The target is a chemoreceptor zinc-binding domain-containing protein from Nitrospira.

Target sequence: MSNIIEQIDKAIGAHGAWKVKLRQNIDGTLALVPAEVGVDNRCEFGKWLYSLAGTPAASDPYYKEILELHKAFHKVAATVVTKVQSGDKPGAEASIGLKGDYTAASSKLTAKMMEWKRTAPKAA

Starting minibinder sequence: QTLRERFVNIARRVMRFVREGGSAGIYELQRDVFALAADFRRLARRRGSLSDEEDFMLEALYIFQNLI

Structure prediction before any mutation:
């Protein structure tokens, strides 16, 4: 049970770091692959989420919502990389900007993770 | 410099960014936000918990990560 809280904090940090990676990709200092970025089951948090299938945690509405928001996050992150590859750096910059769709998806996921952390059972 | 003092400095810089739009030094601000969030997580691990104020600062840093 304490693993949920620890996993959430780790996941928020790791997914927060994606904005740094995407900015580096836009600037040309980091190569990324859309198909690798866009999958939700190869990152450590995704692996952990899917490992909870069939456990009581998987019945939690927070789990179900976060699973969907996490998929949406990876999809939109991949669209930023695709825009860079196609030469649409202004579109990629807009996406990770204050009002962009990457920022919206990342913020929704982060906010729901923080809610889950507050309601998760503490270890005994 | 205390973690609270670092947080206040970062929050002021984030608020300036939000008010003015893109700015020079965005990589440095991102680095500083990430580093302070990591330091709060290390403190939580060392002590076993964070105070309510420290939890608030960590959650705010998580929000800042998405804004900048």
């Amino acid at each position: 049970m304490s693993n949920i809280i620890e996993q959430i904090d780790k996941a928020i940090g790791a997914h927060g770091a994606w904005k740094v990676k995407l900015r580096q990709n836009i600037d040309g200092t980091l190569a990324l692959v859309p198909a690798e970025v866009g999958v939700d089951n190869r990152c450590e948090f995704g692996k952990w989420l899917y490992s909870l299938a069939g456990t009581p945690a998987a019945s939690d509405p927070y789990y179900k919502e976060i699973l969907e928001l996490h998929k949406a996050f990876h999809k939109v992150a991949a669209t930023v990389v695709t825009k860079v590859q196609s030469g649409d750096k202004p579109g990629a910059e807009a996406s990770i900007g204050l009002k962009g769709d990457y920022t919206a998806a990342s913020s929704k996921l982060t906010a729901k993770m923080m809610e889950w952390k507050r309601t998760a059972p503490k270890a005994a | 410099q205390t973690l609270r003092e670092r947080f206040v400095n970062i929050a002021r810089r984030v608020m300036r960014f939000v008010r003015e739009g893109g700015s020079a030094g965005i990589y440095e601000l991102q680095r500083d936000v990430f580093a302070l969030a990591a330091d709060f997580r290390r403190l939580a691990r060392r002590r076993g918990s964070l105070s309510d104020e420290e939890d608030f600062m960590l959650e705010a840093l998580y929000i800042f990560q998405n804004l900048i």

All structures and binding outcomes described here are computed predictions, and none has been measured in an experiment.

## Step 1: position 30

Binder glutamine 30, which rests against the target's Val20 from helix 2, is swapped to threonine. The calculation is essentially indifferent, and the starting design remains the parent sequence. Thr30 still meets Val20, suggesting that a shorter side chain suffices for this contact, although the backbone of binder Asn66 loses a hydrogen bond to target Lys19.

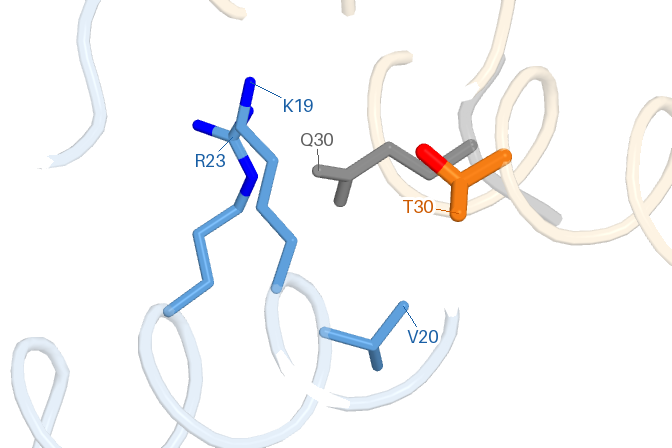
Glutamine 30 (gray) to threonine (orange), with target Lys19, Val20 and Arg23 in blue. Each close-up shows one of several predicted models, with close polar atoms joined by dashes; only those that persist from model to model count as bonds in the text.

## Step 2: position 34

The swap is phenylalanine 34 to leucine, replacing a helix 2 ring that lies against target Ala17. It is favored by the calculation and enters the parent sequence. Leu34 covers both Gly16 and Ala17, binder Gln30 gains packing and a hydrogen bond with target Arg23, and binder Gln65 now bonds to the backbone of target Ile12. The smaller side chain probably lets the helices settle closer together.

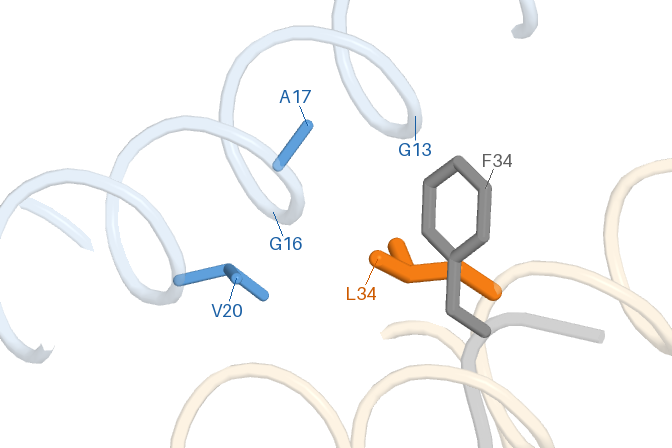
Phenylalanine 34 to leucine, with target Gly13, Gly16, Ala17 and Val20.

## Step 3: position 55

In helix 3, aspartate 55 only grazes target Lys117 and is lengthened to glutamate. The predicted effect is neutral, so the swap is not kept. Glu55 forms a salt bridge with Lys117, but the cost of desolvating and ordering two flexible side chains may cancel the gain.

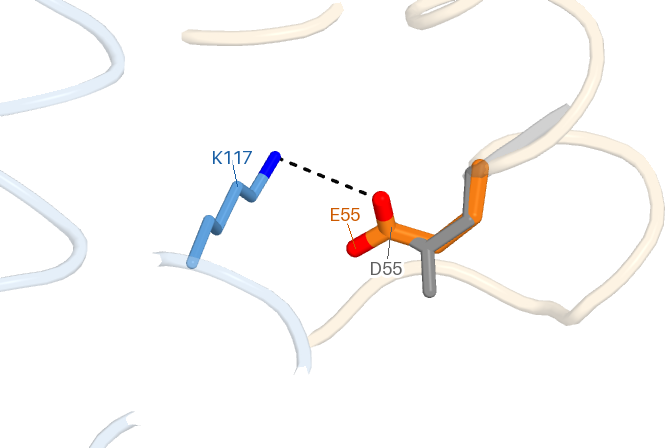
Aspartate 55 to glutamate, with target Lys117.

## Step 4: position 68

The binder's last residue, whose backbone hydrogen-bonds to target Arg23, changes from isoleucine 68 to leucine. This is expected to hurt, and isoleucine stays. The backbone bond survives, but binder Gln30 loses its packing against target Arg23. Moving the side chain's branch point may alter how the terminus sits beside that arginine.

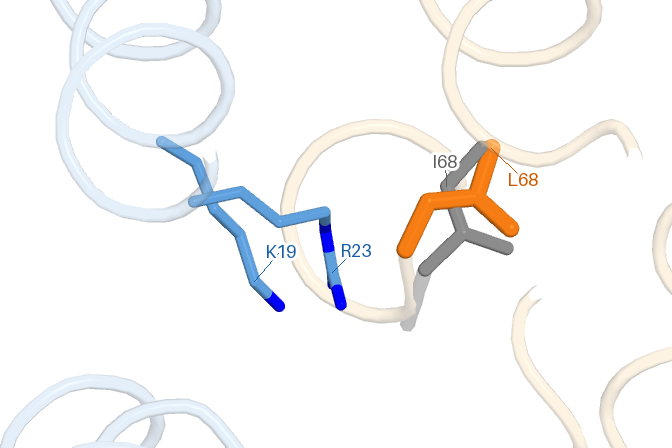
Isoleucine 68 to leucine, with target Lys19 and Arg23.

## Step 5: positions 23 and 28

This step combines serine 23 to arginine, in a loop, with glutamate 28 to arginine, in helix 2. Neither original residue has a lasting target contact. The calculation favors the pair, and both are carried forward. Binder Arg23 forms a salt bridge with target Asp27 despite lying near the target's own Arg23, while binder Arg28 makes no consistent contact. The bridge is a plausible cause, but the two swaps are not separated here.

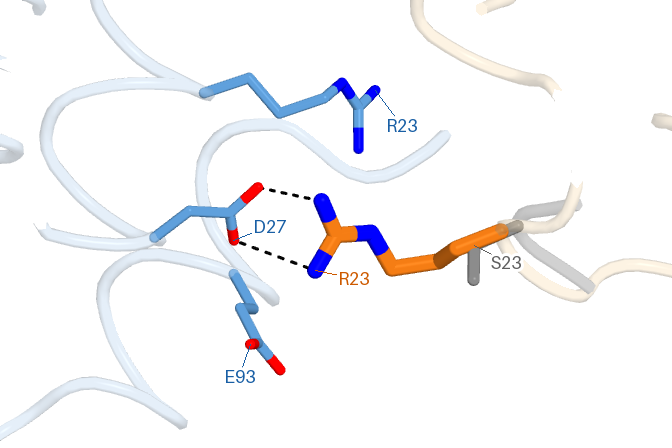
Serine 23 to arginine, with target Arg23, Asp27 and Glu93.

## Step 6: position 62

Tyrosine 62 to leucine replaces a helix 3 residue that hydrogen-bonds to target Asp9 and lies against Asp9, Ile12 and Met114. The swap is strongly disfavored by the calculation and is dropped. No reliable complex is predicted, so the new contacts are unknown. Leucine presumably cannot replace a ring that spans a nonpolar patch and carries a hydroxyl to its acidic edge.

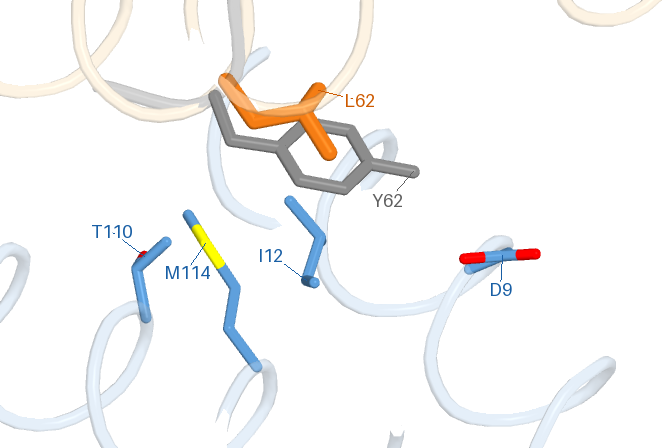
Tyrosine 62 to leucine, with target Asp9, Ile12, Thr110 and Met114.

## Step 7: positions 62 and 66

Tyrosine 62 to glycine is paired with asparagine 66 to histidine. The tyrosine contacts target Asp9, Ile12 and Met114; one turn along, the asparagine hydrogen-bonds to target Ser106 and Thr110 and, through its backbone, Lys19. Together the swaps are expected to hurt badly, and neither is kept. The binder's placement becomes uncertain. Losing the ring could be enough to explain this, leaving the histidine's effect unresolved.

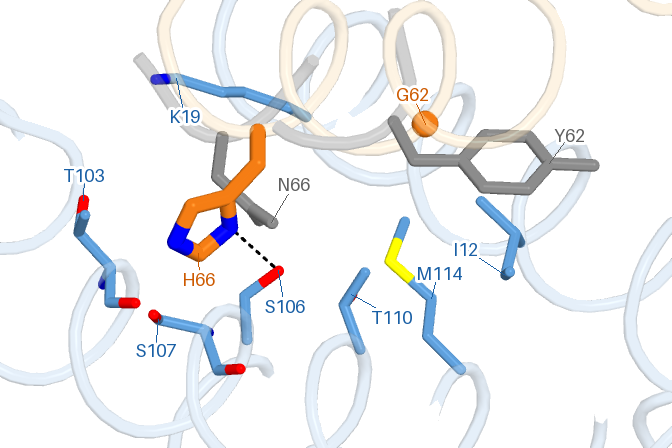
Tyrosine 62 to glycine and asparagine 66 to histidine, with target Ile12, Lys19, Ser106, Thr110 and Met114.

## Step 8: position 41

Arginine 41, which leans on target Asp9 from helix 2, is swapped to tryptophan. The calculation heavily disfavors this, and the parent sequence stands. No dependable binding arrangement emerges. A rigid, neutral ring may fit poorly where a flexible, positive side chain lay beside an acidic residue.

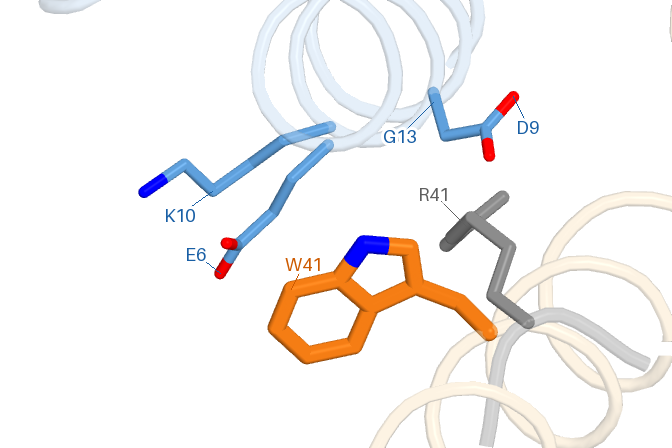
Arginine 41 to tryptophan, with target Glu6, Asp9, Lys10 and Gly13.

## Step 9: positions 27 and 68

The swaps are tyrosine 27 to leucine and isoleucine 68 to valine. From helix 2, the tyrosine covers target Val20, Arg23 and Gln24, and hydrogen-bonds to Asp27 and the backbones of Arg23 and Gln24; the isoleucine's backbone bonds to target Arg23. Little change is expected, and the pair is not adopted. Leu27 only brushes target Val20 and Arg23, while the Val68 backbone bonds to both Lys19 and Arg23, and binder Asn66 gains contact with target Ser107. Gains near the terminus may offset the tyrosine's loss.

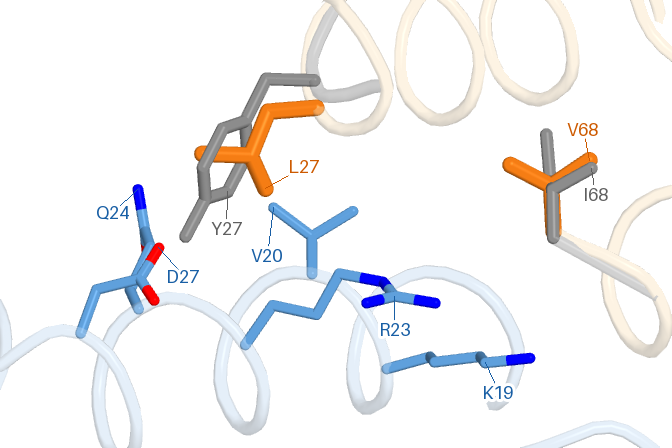
Tyrosine 27 to leucine and isoleucine 68 to valine, with target Lys19, Val20, Arg23, Gln24 and Asp27.

## Step 10: positions 27 and 68

The same two residues, both in contact with target Arg23, now change as tyrosine 27 to glutamine and isoleucine 68 to tryptophan. This combination is sharply disfavored by the calculation and is discarded. The binder cannot be positioned with confidence. Bulk at the terminus, loss of nonpolar surface at position 27, or both could be responsible.

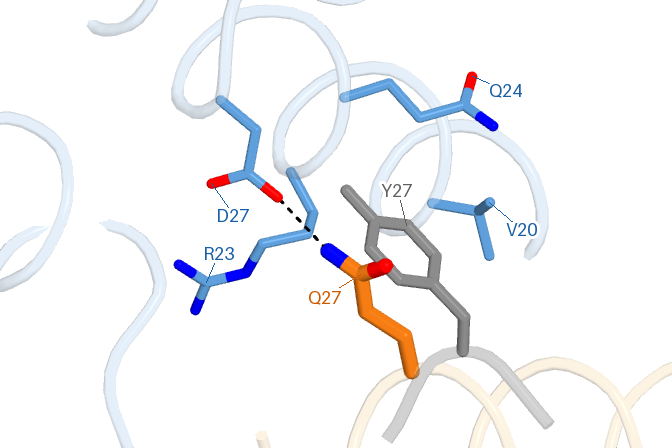
Tyrosine 27 to glutamine, with target Val20, Arg23, Gln24 and Asp27.

## Step 11: position 65

Glutamine 65 to serine shortens a helix 3 side chain that lies over target Gly16 and hydrogen-bonds to the backbone of Ile12. It is expected to hurt greatly, so glutamine remains. Ser65 loses the bond and makes only glancing contact with target Gly16 and Lys19. Serine is polar too, but probably too short to reach the target's backbone.

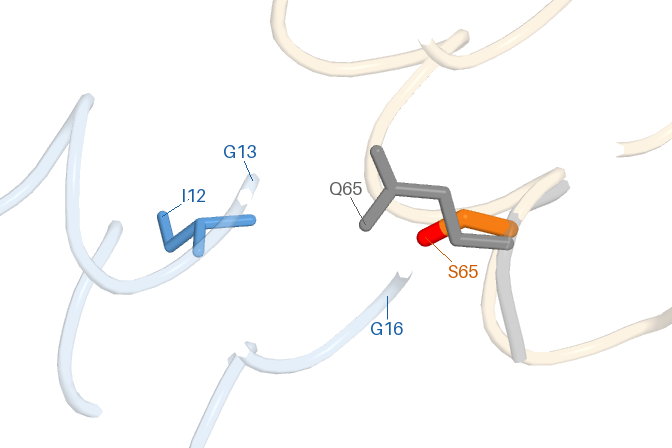
Glutamine 65 to serine, with target Ile12, Gly13 and Gly16.

## Step 12: position 23

Binder arginine 23, salt-bridged to target Asp27 and close to target Arg23, is swapped to tyrosine. The calculation disfavors the change, and arginine is retained. Tyr23 finds no stable partner on the target. Because binder Arg28 is still present, this suggests that the loop arginine contributes in its own right, its salt bridge outweighing the nearby repulsion.

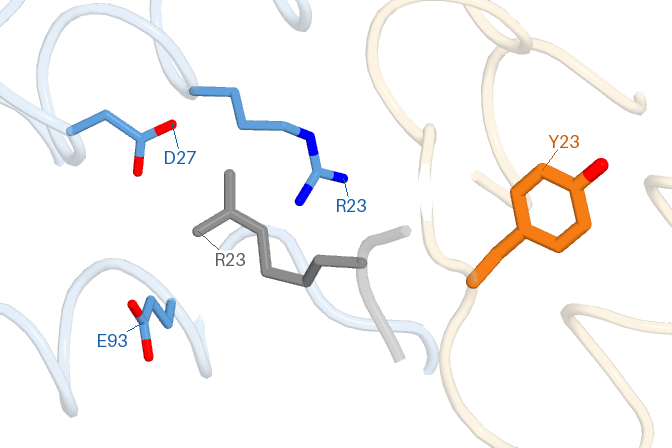
Arginine 23 to tyrosine, with target Arg23, Asp27 and Glu93.

## Step 13: positions 41 and 66

Arginine 41 to histidine accompanies asparagine 66 to aspartate. The arginine touches target Asp9, and the asparagine bonds to target Lys19, Ser106 and Thr110. The pair is expected to hurt severely and is set aside. No trustworthy docked structure results. Histidine lacks arginine's reach and most of its charge, and aspartate lacks asparagine's side-chain hydrogen-bond donor, so either swap might be the cause.

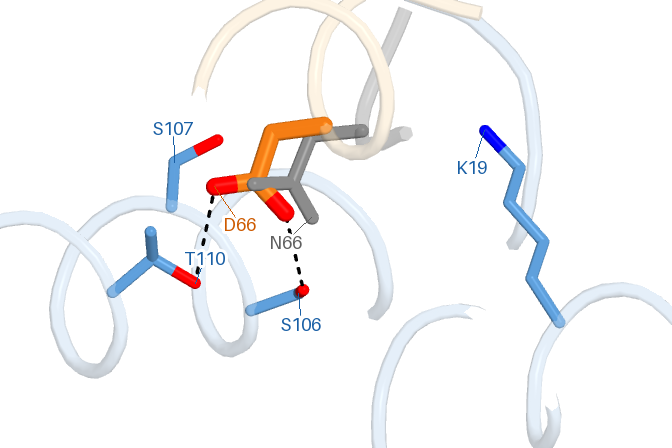
Asparagine 66 to aspartate, with target Lys19, Ser106, Ser107 and Thr110.

## Step 14: position 68

Isoleucine 68 to glutamate places an acidic side chain on the residue whose backbone bonds to target Arg23. Strongly disfavored by the calculation, it is not carried forward. The predicted complex is too uncertain to show contacts. Although target Lys19 and Arg23 offer positive charge nearby, this position appears to need a nonpolar side chain.

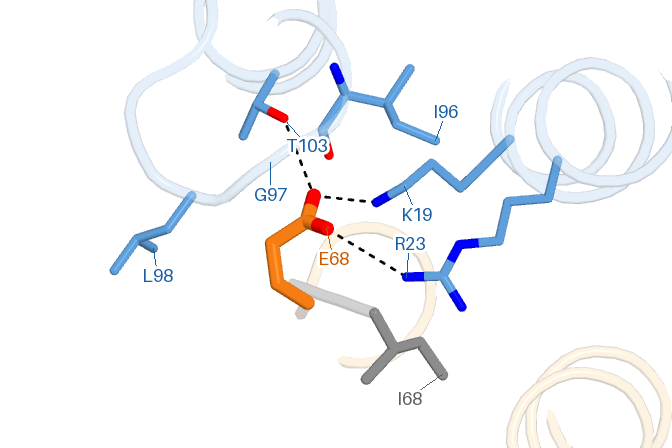
Isoleucine 68 to glutamate, with target Lys19, Arg23, Ile96 and Leu98.

## Step 15: positions 59 and 68

This step joins glutamate 59 to aspartate with isoleucine 68 to glutamine. The helix 3 glutamate rests on target Met114 and forms a salt bridge with Arg118, while the isoleucine's backbone bonds to target Arg23. The swaps are expected to hurt substantially, and the parent sequence is unchanged. Asp59 keeps the Met114 contact but loses the bridge, and Gln68 keeps the backbone bond. Binder Tyr27 loses its packing on target Val20, while binder Arg23 gains a bridge to target Glu93. The shorter acid and the polar terminus may each contribute.

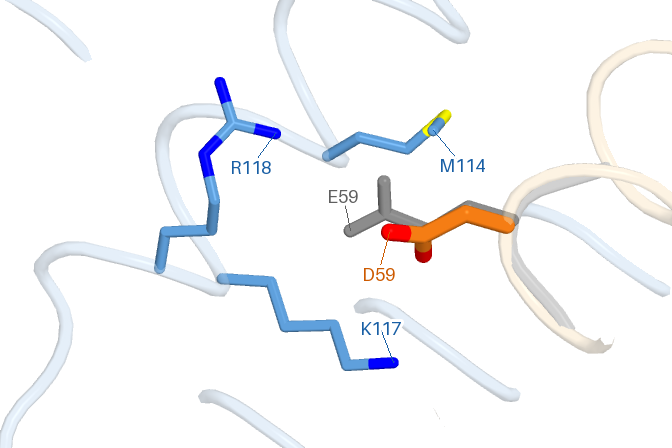
Glutamate 59 to aspartate, with target Met114, Lys117 and Arg118.

## Step 16: position 30

Glutamine 30, now touching target Val20 and hydrogen-bonding to target Arg23, is swapped to tyrosine. The calculation disfavors this by a wide margin, and glutamine stays. Tyr30 lies against target Lys19 and Val20 without the hydrogen bond, and binder Ile26 loses its packing against target Arg23. Since threonine is tolerated in step 1, albeit in an earlier parent sequence, crowding by the ring is a likely explanation.

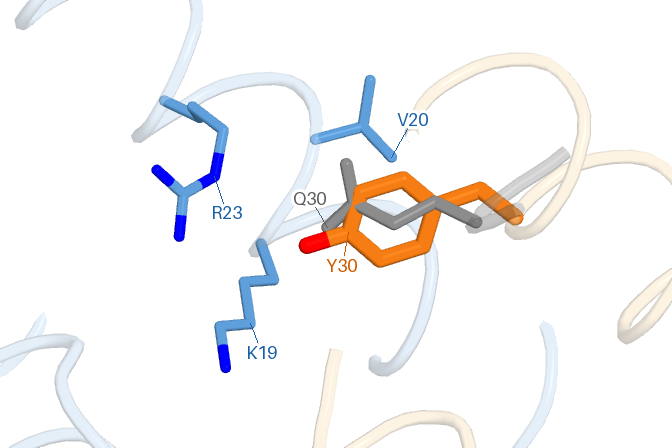
Glutamine 30 to tyrosine, with target Lys19, Val20 and Arg23.

## Step 17: position 31

Arginine 31 to leucine alters a helix 2 residue with no persistent target contact. The swap is expected to help and is kept. Leu31 makes no such contact either, so the contacts do not explain the gain; an effect on the binder's own fold or charge is possible.

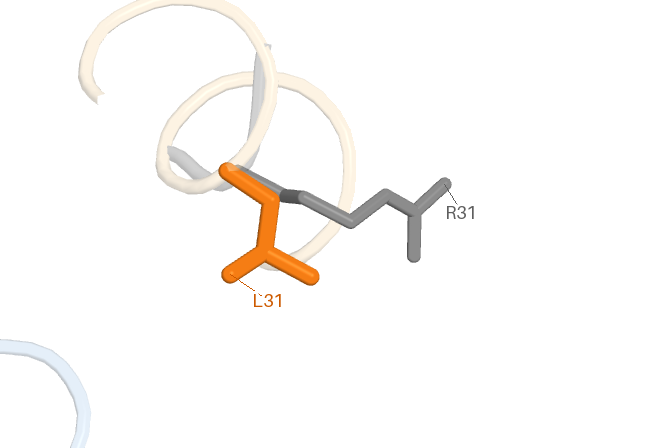
Arginine 31 to leucine, with no target residue near enough to be drawn.

## The resulting design and what the target wants

The best design carries phenylalanine 34 to leucine, serine 23 to arginine, glutamate 28 to arginine and arginine 31 to leucine. The calculation strongly favors it over the start and predicts its interface with confidence.

Final sequence: QTLRERFVNIARRVMRFVREGGRAGIYRLQLDVLALAADFRRLARRRGSLSDEEDFMLEALYIFQNLI

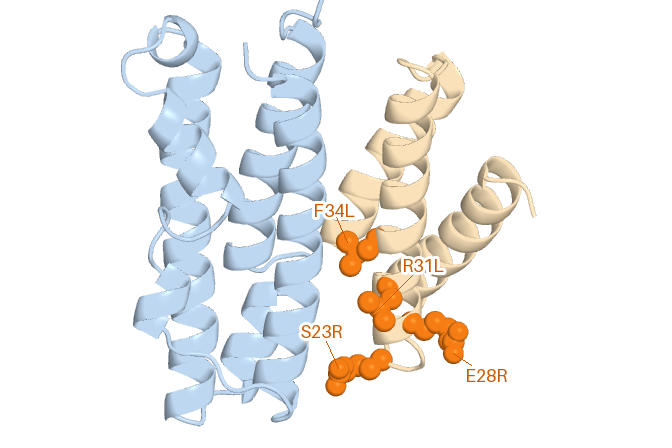
The final complex, with the target in pale blue, the binder in pale orange and side chains that differ from the start as orange spheres.

Along binder helix 2, the predictions favor leucine over phenylalanine at 34, facing target Gly16 and Ala17, a modestly sized residue such as glutamine at 30 against Val20, and arginine at 41 beside Asp9. Binder Ile26 and Tyr27 rest against target Arg23, though leucine at 27 is tolerated alongside valine at 68. In the preceding loop, arginine at 23 is preferred as a partner for target Asp27.

On helix 3, the predictions favor tyrosine at 62 across target Asp9, Ile12 and Met114, and glutamine at 65 to reach the Ile12 backbone. Binder Asn66, facing target Ser106 and Thr110, and binder Glu59, facing target Arg118, also appear worth keeping, though they are varied only in paired swaps. Position 68 seems to suit a compact, beta-branched, nonpolar residue.

The calculation argues against large rings at 30 and 41, smaller side chains at 62 and 65, and an acid at 68. An added peripheral salt bridge, as at 55, does not by itself improve predicted binding.